# Editing a minibinder against the ferric uptake regulation protein

The target is the ferric uptake regulation protein.

Target sequence: MSSTIPALPANYRTVLDVVEAAGPGTHLTAQEIWLRSRRLQPRIGFATVHRGLLRLHQLGAVMKIEVPGGASAVYEPAATPHAHFRCAGCGTIDDLAFAVPAETVKALAARLGVAIEAETITFTGRCATCASDDGLERV

Starting binder sequence: SDEEDEEDEEDDREFDAFFEAMFKIFKQIVKELAKNGNKEEVEKFVEEFFKFFDEVAEEYFEEIEKRRNG

Modelled complex:
Amino acid sequence: MSSTIPALPANYRTVLDVVEAAGPGTHLTAQEIWLRSRRLQPRIGFATVHRGLLRLHQLGAVMKIEVPGGASAVYEPAATPHAHFRCAGCGTIDDLAFAVPAETVKALAARLGVAIEAETITFTGRCATCASDDGLERV
Amino acid sequence: SDEEDEEDEEDDREFDAFFEAMFKIFKQIVKELAKNGNKEEVEKFVEEFFKFFDEVAEEYFEEIEKRRNG
């Protein structure tokens, strides 16, 4: 049993291991994480995976990528803060090398009187292919 | 703390008992749909089942986290 984050229950460690093992650029839904986690912990519950992901996100160990329009969120290991782009036409999710400048985040926190602990940014639009084809999907 | 972990495990257990009961039924429905040979219907049913439970689980645990952090 290995734990890199103190106080992390063993099942949440399994969830983190699954997310990290998927590799860079792989975005997994909670369902996919649950199915892979069961290969390691056959009795791990679906709610346990979801609460584990919420907890890991709060600790900064995973990133949650929300998508508009009711599609399931996807998860990846935490890395240098960055944004995502989702194509509303084809559903592809790409990583963007963008984050809100630290001074802007600091200024917002001061103005609101809050502590900002995380940011999640997803741009939604149409990729070059979908925008060019006026909504035609490529299969 | 150990008390927070125990509360988490109890909350998870309640949701998971419900989920496992529904998942058992879900598997039977998938098996019956697969007998009828409609692959697209099976794929859509699977997708909607997990989408529903993703949404319910997220709302459930966000509410519990608010309770514990409030």
């Amino acid at each position: 049993m290995s734990s890199t984050i103190p106080a992390l229950p063993a099942n949440y460690r399994t969830v983190l291991d699954v997310v990290e093992a998927a590799g860079p650029g792989t975005h997994l839904t909670a369902q996919e994480i649950w199915l892979r986690s069961r290969r390691l912990q056959p009795r791990i519950g679906f709610a346990t995976v979801h609460r584990g992901l919420l907890r890991l996100h709060q600790l900064g160990a995973v990133m949650k990528i929300e998508v508009p329009g009711g599609a399931s969120a996807v998860y990846e290991p935490a890395a240098t803060p960055h944004a995502h782009f989702r194509c509303a036409g084809c559903g592809t999710i790409d990583d963007l090398a963008f984050a809100v400048p630290a001074e802007t985040v600091k200024a917002l926190a001061a103005r609101l009187g809050v502590a900002i602990e995380a940011e999640t940014i997803t741009f939604t639009g149409r990729c070059a292919t979908c925008a060019s084809d006026d909504g035609l999907e490529r299969v | 703390s150990d008390e927070e972990d125990e509360e988490d495990e109890e909350d998870d257990r309640e949701f998971d008992a419900f989920f496992e009961a529904m998942f058992k039924i879900f598997k039977q429905i998938v098996k019956e749909l697969a007998k009828n040979g409609n692959k697209e219907e099976v794929e859509k049913f699977v997708e909607e089942f997990f989408k529903f439970f993703d949404e319910v689980a997220e709302e459930y645990f966000e509410e519990i986290e608010k309770r514990r952090n409030g």

All structures and binding effects are computed rather than measured, and may be mistaken.

## 1. D12E

Binder D12, in helix 1, hydrogen-bonds to target T48 and forms a salt bridge with R51. If D12E is introduced, binding is predicted to stay about the same. The longer glutamate keeps the T48 bond and adds one to target Y12 but loses the salt bridge, probably an even trade.

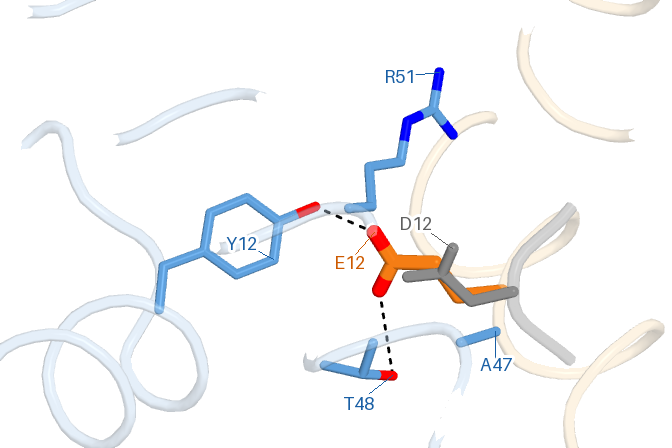
D12E beside target Y12, T48 and R51, with the old side chain gray, the new one orange and target residues blue. These views use one predicted model apiece and draw its polar contacts as dashes; the discussion ignores those that don't recur across predictions.

## 2. D16Q

Binder D16, in helix 1, hydrogen-bonds to target T48 and the backbone of F46 and A47. Predicted affinity for D16Q is essentially unaltered. Glutamine loses the T48 bond but keeps the backbone bonds, suggesting that these need an acceptor but no charge.

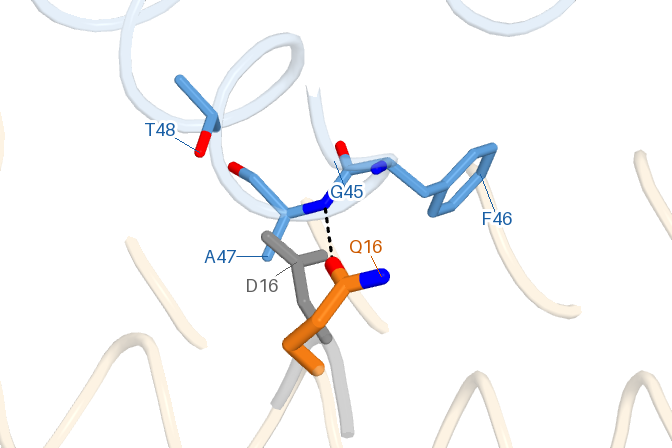
D16Q beside target G45, F46, A47 and T48.

## 3. D54S+E65M

In binder helix 2, D54 hydrogen-bonds to target H50 and S72, while E65 grazes target L54, R55 and Q58. Set against the running best, D54S+E65M is about equal in modeled binding. Serine keeps only the H50 bond, which may suffice, and methionine makes no lasting contact.

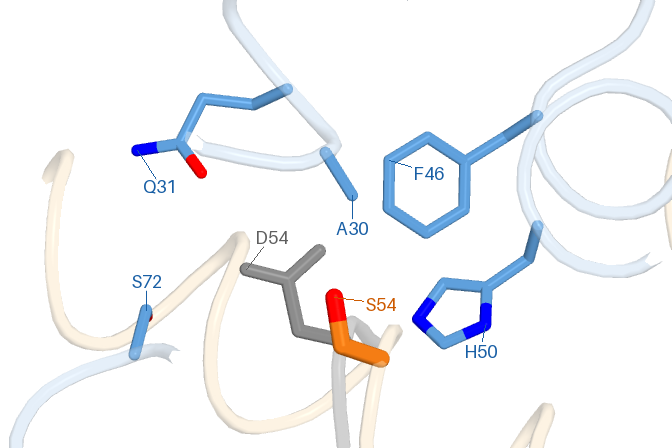
D54S beside target Q31, H50 and S72.

## 4. E9F

Binder E9, in helix 1, only brushes target R51. Predicted binding under E9F is preserved. The ring rests against target P9, Y12 and T48, and the contacts do not explain why this brings no gain.

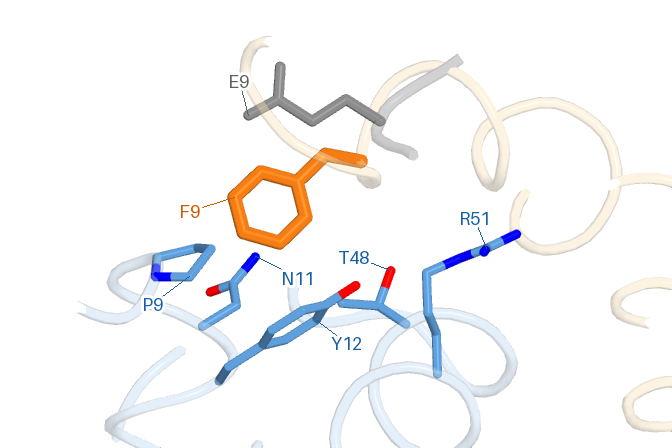
E9F beside target P9, Y12, T48 and R51.

## 5. E58A

Binder E58, in helix 2, forms a salt bridge with target K64. When modeled, E58A appears to leave binding unaffected. Alanine loses the bridge, which may contribute little because water competes for charged groups.

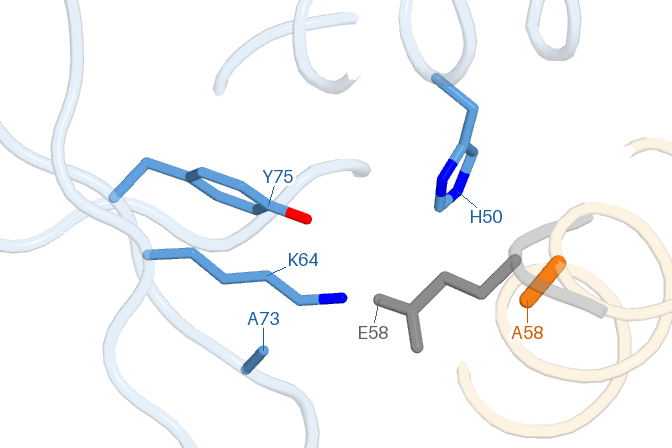
E58A beside target H50, K64 and Y75.

## 6. K51S

Binder K51, in helix 2, lies against target G70 and hydrogen-bonds to its backbone. If K51S is introduced, binding is expected to change little. Serine only skims target G70 and S72, so the lysine's bond to this loop seems dispensable.

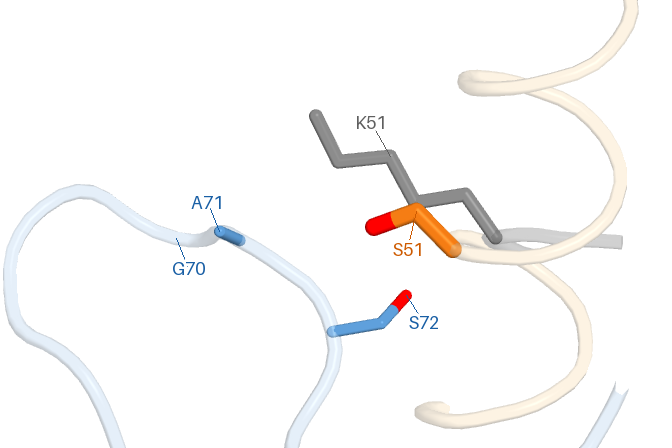
K51S beside target G70, A71 and S72.

## 7. D54N

The running best is still the starting design, whose D54 hydrogen-bonds to target H50 and S72. Predicted affinity for D54N is greatly improved, and the edit is carried forward.

Asparagine keeps those bonds and adds one to target Q31, although binder D12 loses its bond to target T48. An amide both donates and accepts hydrogen bonds, which probably suits this polar cluster better than aspartate, which only accepts, or the shorter serine.

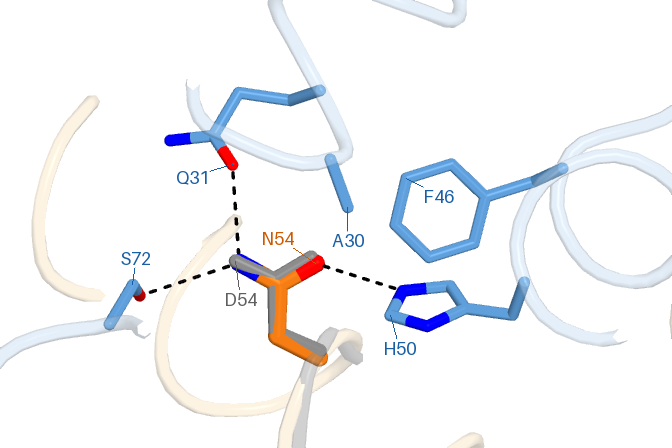
D54N beside target Q31, H50 and S72.

## 8. F50W+Y60H

In binder helix 2, F50 sits against target Q31, W34 and F46, while Y60 has no stable target contact. Set against the running best, F50W+Y60H is superior in predicted binding, and both edits are kept.

W50 touches the same residues, and H60 remains out of steady contact. The larger indole may cover the aromatic patch more fully, but neither edit is tested alone, so neither can be credited.

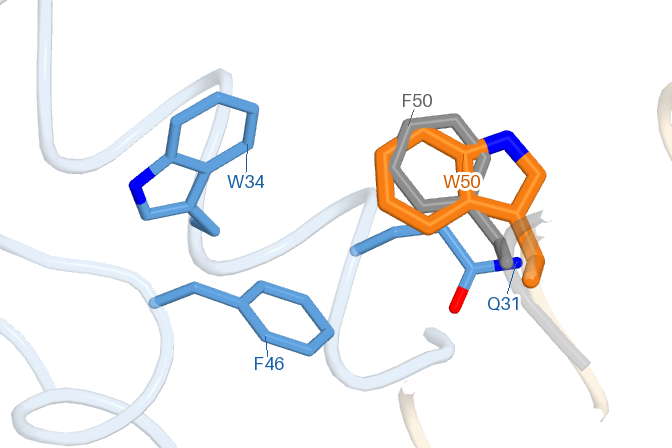
F50W beside target Q31, W34 and F46.

## 9. F19L

Binder F19, in helix 1, contacts target W34 and F46. Predicted binding under F19L is severely impaired, and the edit is dropped.

Leucine reaches only F46, and the binder shifts. Binder F15, W50 and N54 lose, respectively, contact with target A47, contact with F46 and the hydrogen bond to H50, while new contacts form elsewhere. The phenyl ring probably holds the binder in register by spanning both target aromatics.

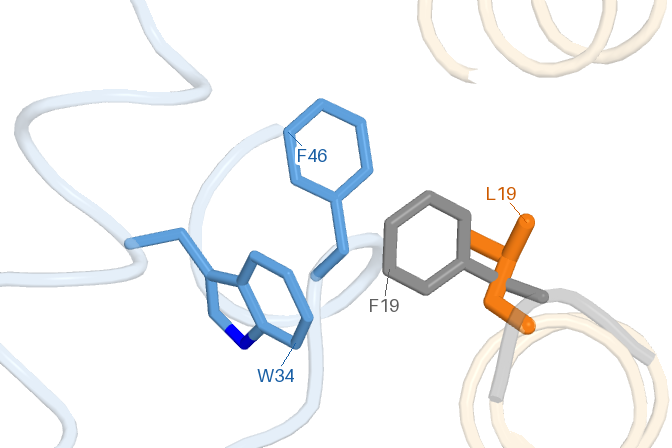
F19L beside target W34 and F46.

## 10. F61A

Binder F61, in helix 2, lies against target A47, H50 and R51. When modeled, F61A appears to enhance binding, and it joins the running best.

Alanine touches only R51, but binder I64 now meets target R51 and binder E65 meets target L54, while contacts from binder D8 and F53 fade. Removing the bulky ring may let the end of helix 2 settle closer to the target.

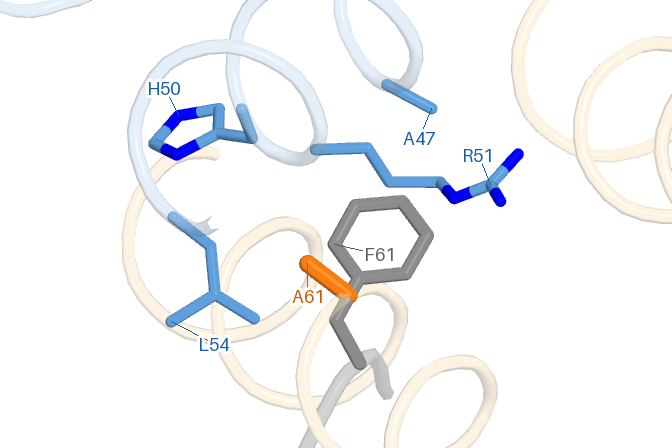
F61A beside target A47, H50, R51 and L54.

## 11. D2P

Binder D2, in the N-terminal loop, makes no persistent target contact. If D2P is introduced, computed binding stays about the same. Proline also stays clear of the target, which likely explains the result, although binder D8 and E9 gain hydrogen bonds to target R51 and N11.

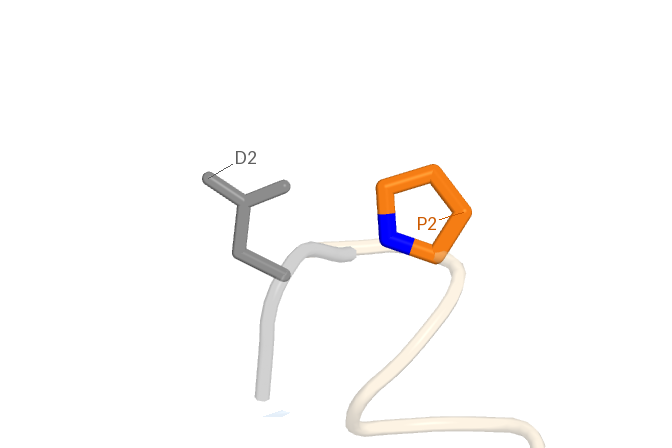
D2P, with the old binder laid onto the new pose and no target residue near enough to draw.

## 12. F23Y

Binder F23, in helix 1, leans on target W34. Predicted affinity for F23Y is effectively unchanged. Tyrosine keeps that contact, and its hydroxyl gains no bond to the target, so the rings seem interchangeable.

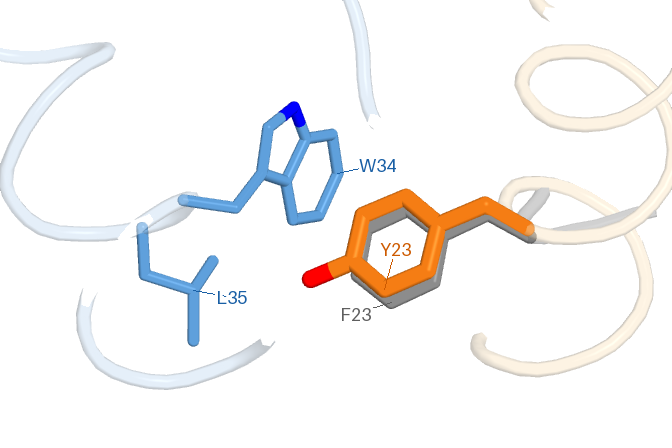
F23Y beside target W34 and L35.

## 13. F15M+F53M

Binder F15, in helix 1, contacts target A47, while binder F53, in helix 2, grazes target F46. Set against the running best, F15M+F53M is indistinguishable in predicted binding. M15 only brushes A47 and M53 engages F46, while binder F19 exchanges target W34 for A47. These gains and losses may cancel.

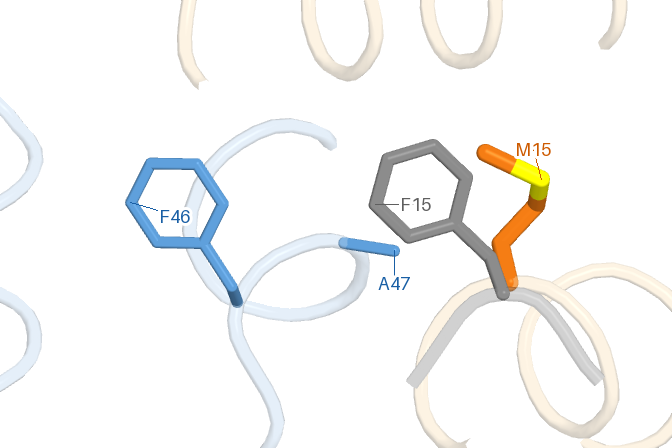
F15M beside target F46 and A47.

## 14. D8E+V56I

Binder D8, in helix 1, lightly touches target R51, and binder V56, in helix 2, has no lasting target contact. Modeled binding under D8E+V56I is preserved. E8 gains hydrogen bonds with target Y12 and R51, while I56 remains unengaged. The new bonds may merely replace bonds to water.

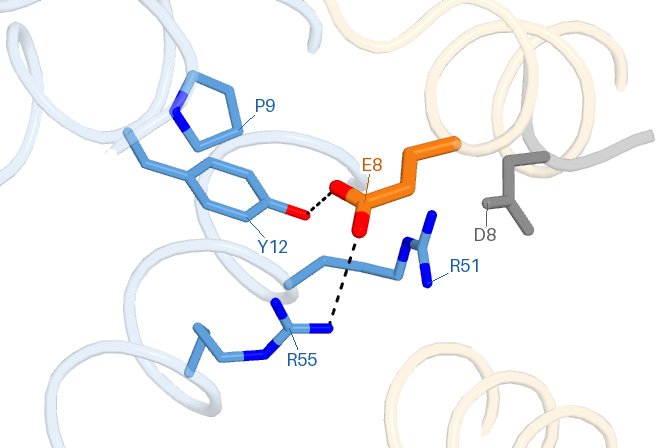
D8E beside target P9, Y12, R51 and R55.

## 15. E20N

Binder E20, in helix 1, forms a salt bridge with target R38. When modeled, E20N appears to have little effect on binding. Asparagine loses the bridge and only grazes target W34, and binder D16 loses its bond to target T48. Neither lost interaction seems essential.

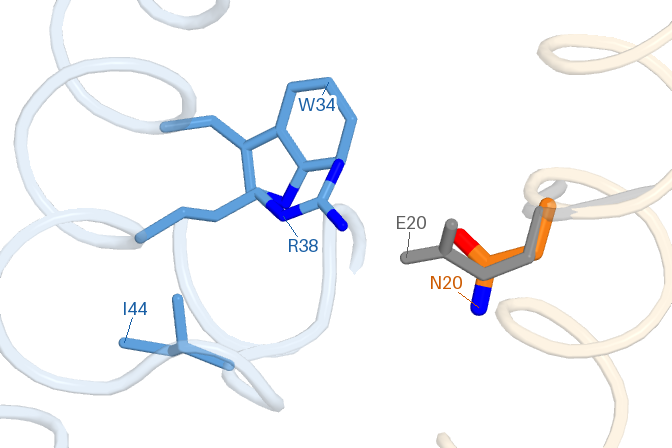
E20N beside target W34, R38 and I44.

## 16. F19L+A57Y

Binder F19 spans target W34 and F46, and binder A57, in helix 2, sits against target F46 and H50. If F19L+A57Y is introduced, binding is predicted to weaken sharply, so the running best stands.

L19 touches only F46, while Y57 contacts target F46 and A47 and hydrogen-bonds to H50. The binder shifts, and its F15, W50 and N54 lose the same interactions as in variant 9. F19L is therefore the likely cause; A57Y does not rescue it, and its own effect is unknown.

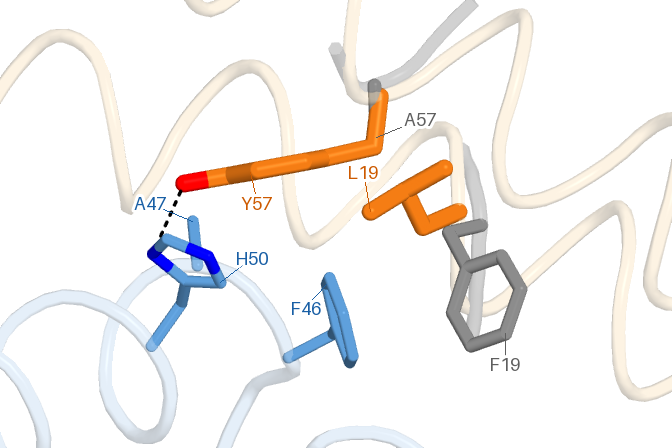
F19L+A57Y beside target F46, A47 and H50, with the old binder laid onto the new pose.

## The final design

The overall best design carries F50W+D54N+Y60H+F61A. It is predicted to bind far better than the start, with a confidently modeled interface.

Final binder sequence: SDEEDEEDEEDDREFDAFFEAMFKIFKQIVKELAKNGNKEEVEKFVEEFWKFFNEVAEEHAEEIEKRRNG

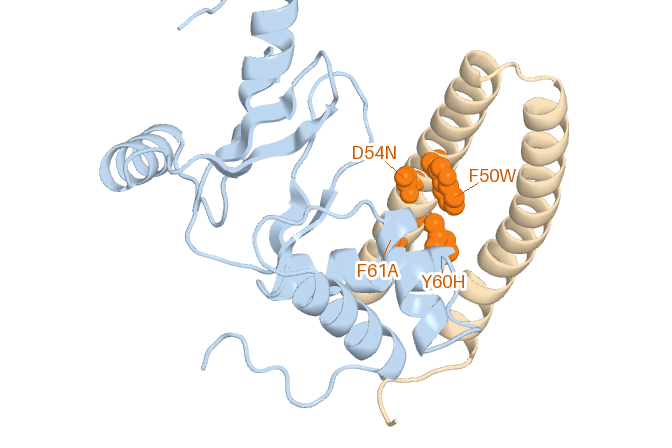
The final complex, with the target pale blue, the binder pale orange and side chains that differ from the start as orange spheres.

## What this target wants from a binder

The predictions favor aromatic cover over target W34 and F46, supplied by binder F19, F23 and W50. Phenylalanine is strongly preferred to leucine at position 19, while position 23 also accepts tyrosine. Tryptophan at 50 is supported only together with histidine at 60.

On binder helix 2, they favor asparagine at 54 to link target Q31, H50 and S72, and a small side chain at 61 next to target R51. On helix 1, aspartate or glutamine at 16 can accept hydrogen bonds from the backbone of target F46 and A47.

The salt bridges to target R38, R51 and K64 each appear dispensable, and extra contacts near target Y12 bring no clear predicted gain. The choices to avoid in the binder are leucine at 19 and a bulky phenylalanine at 61.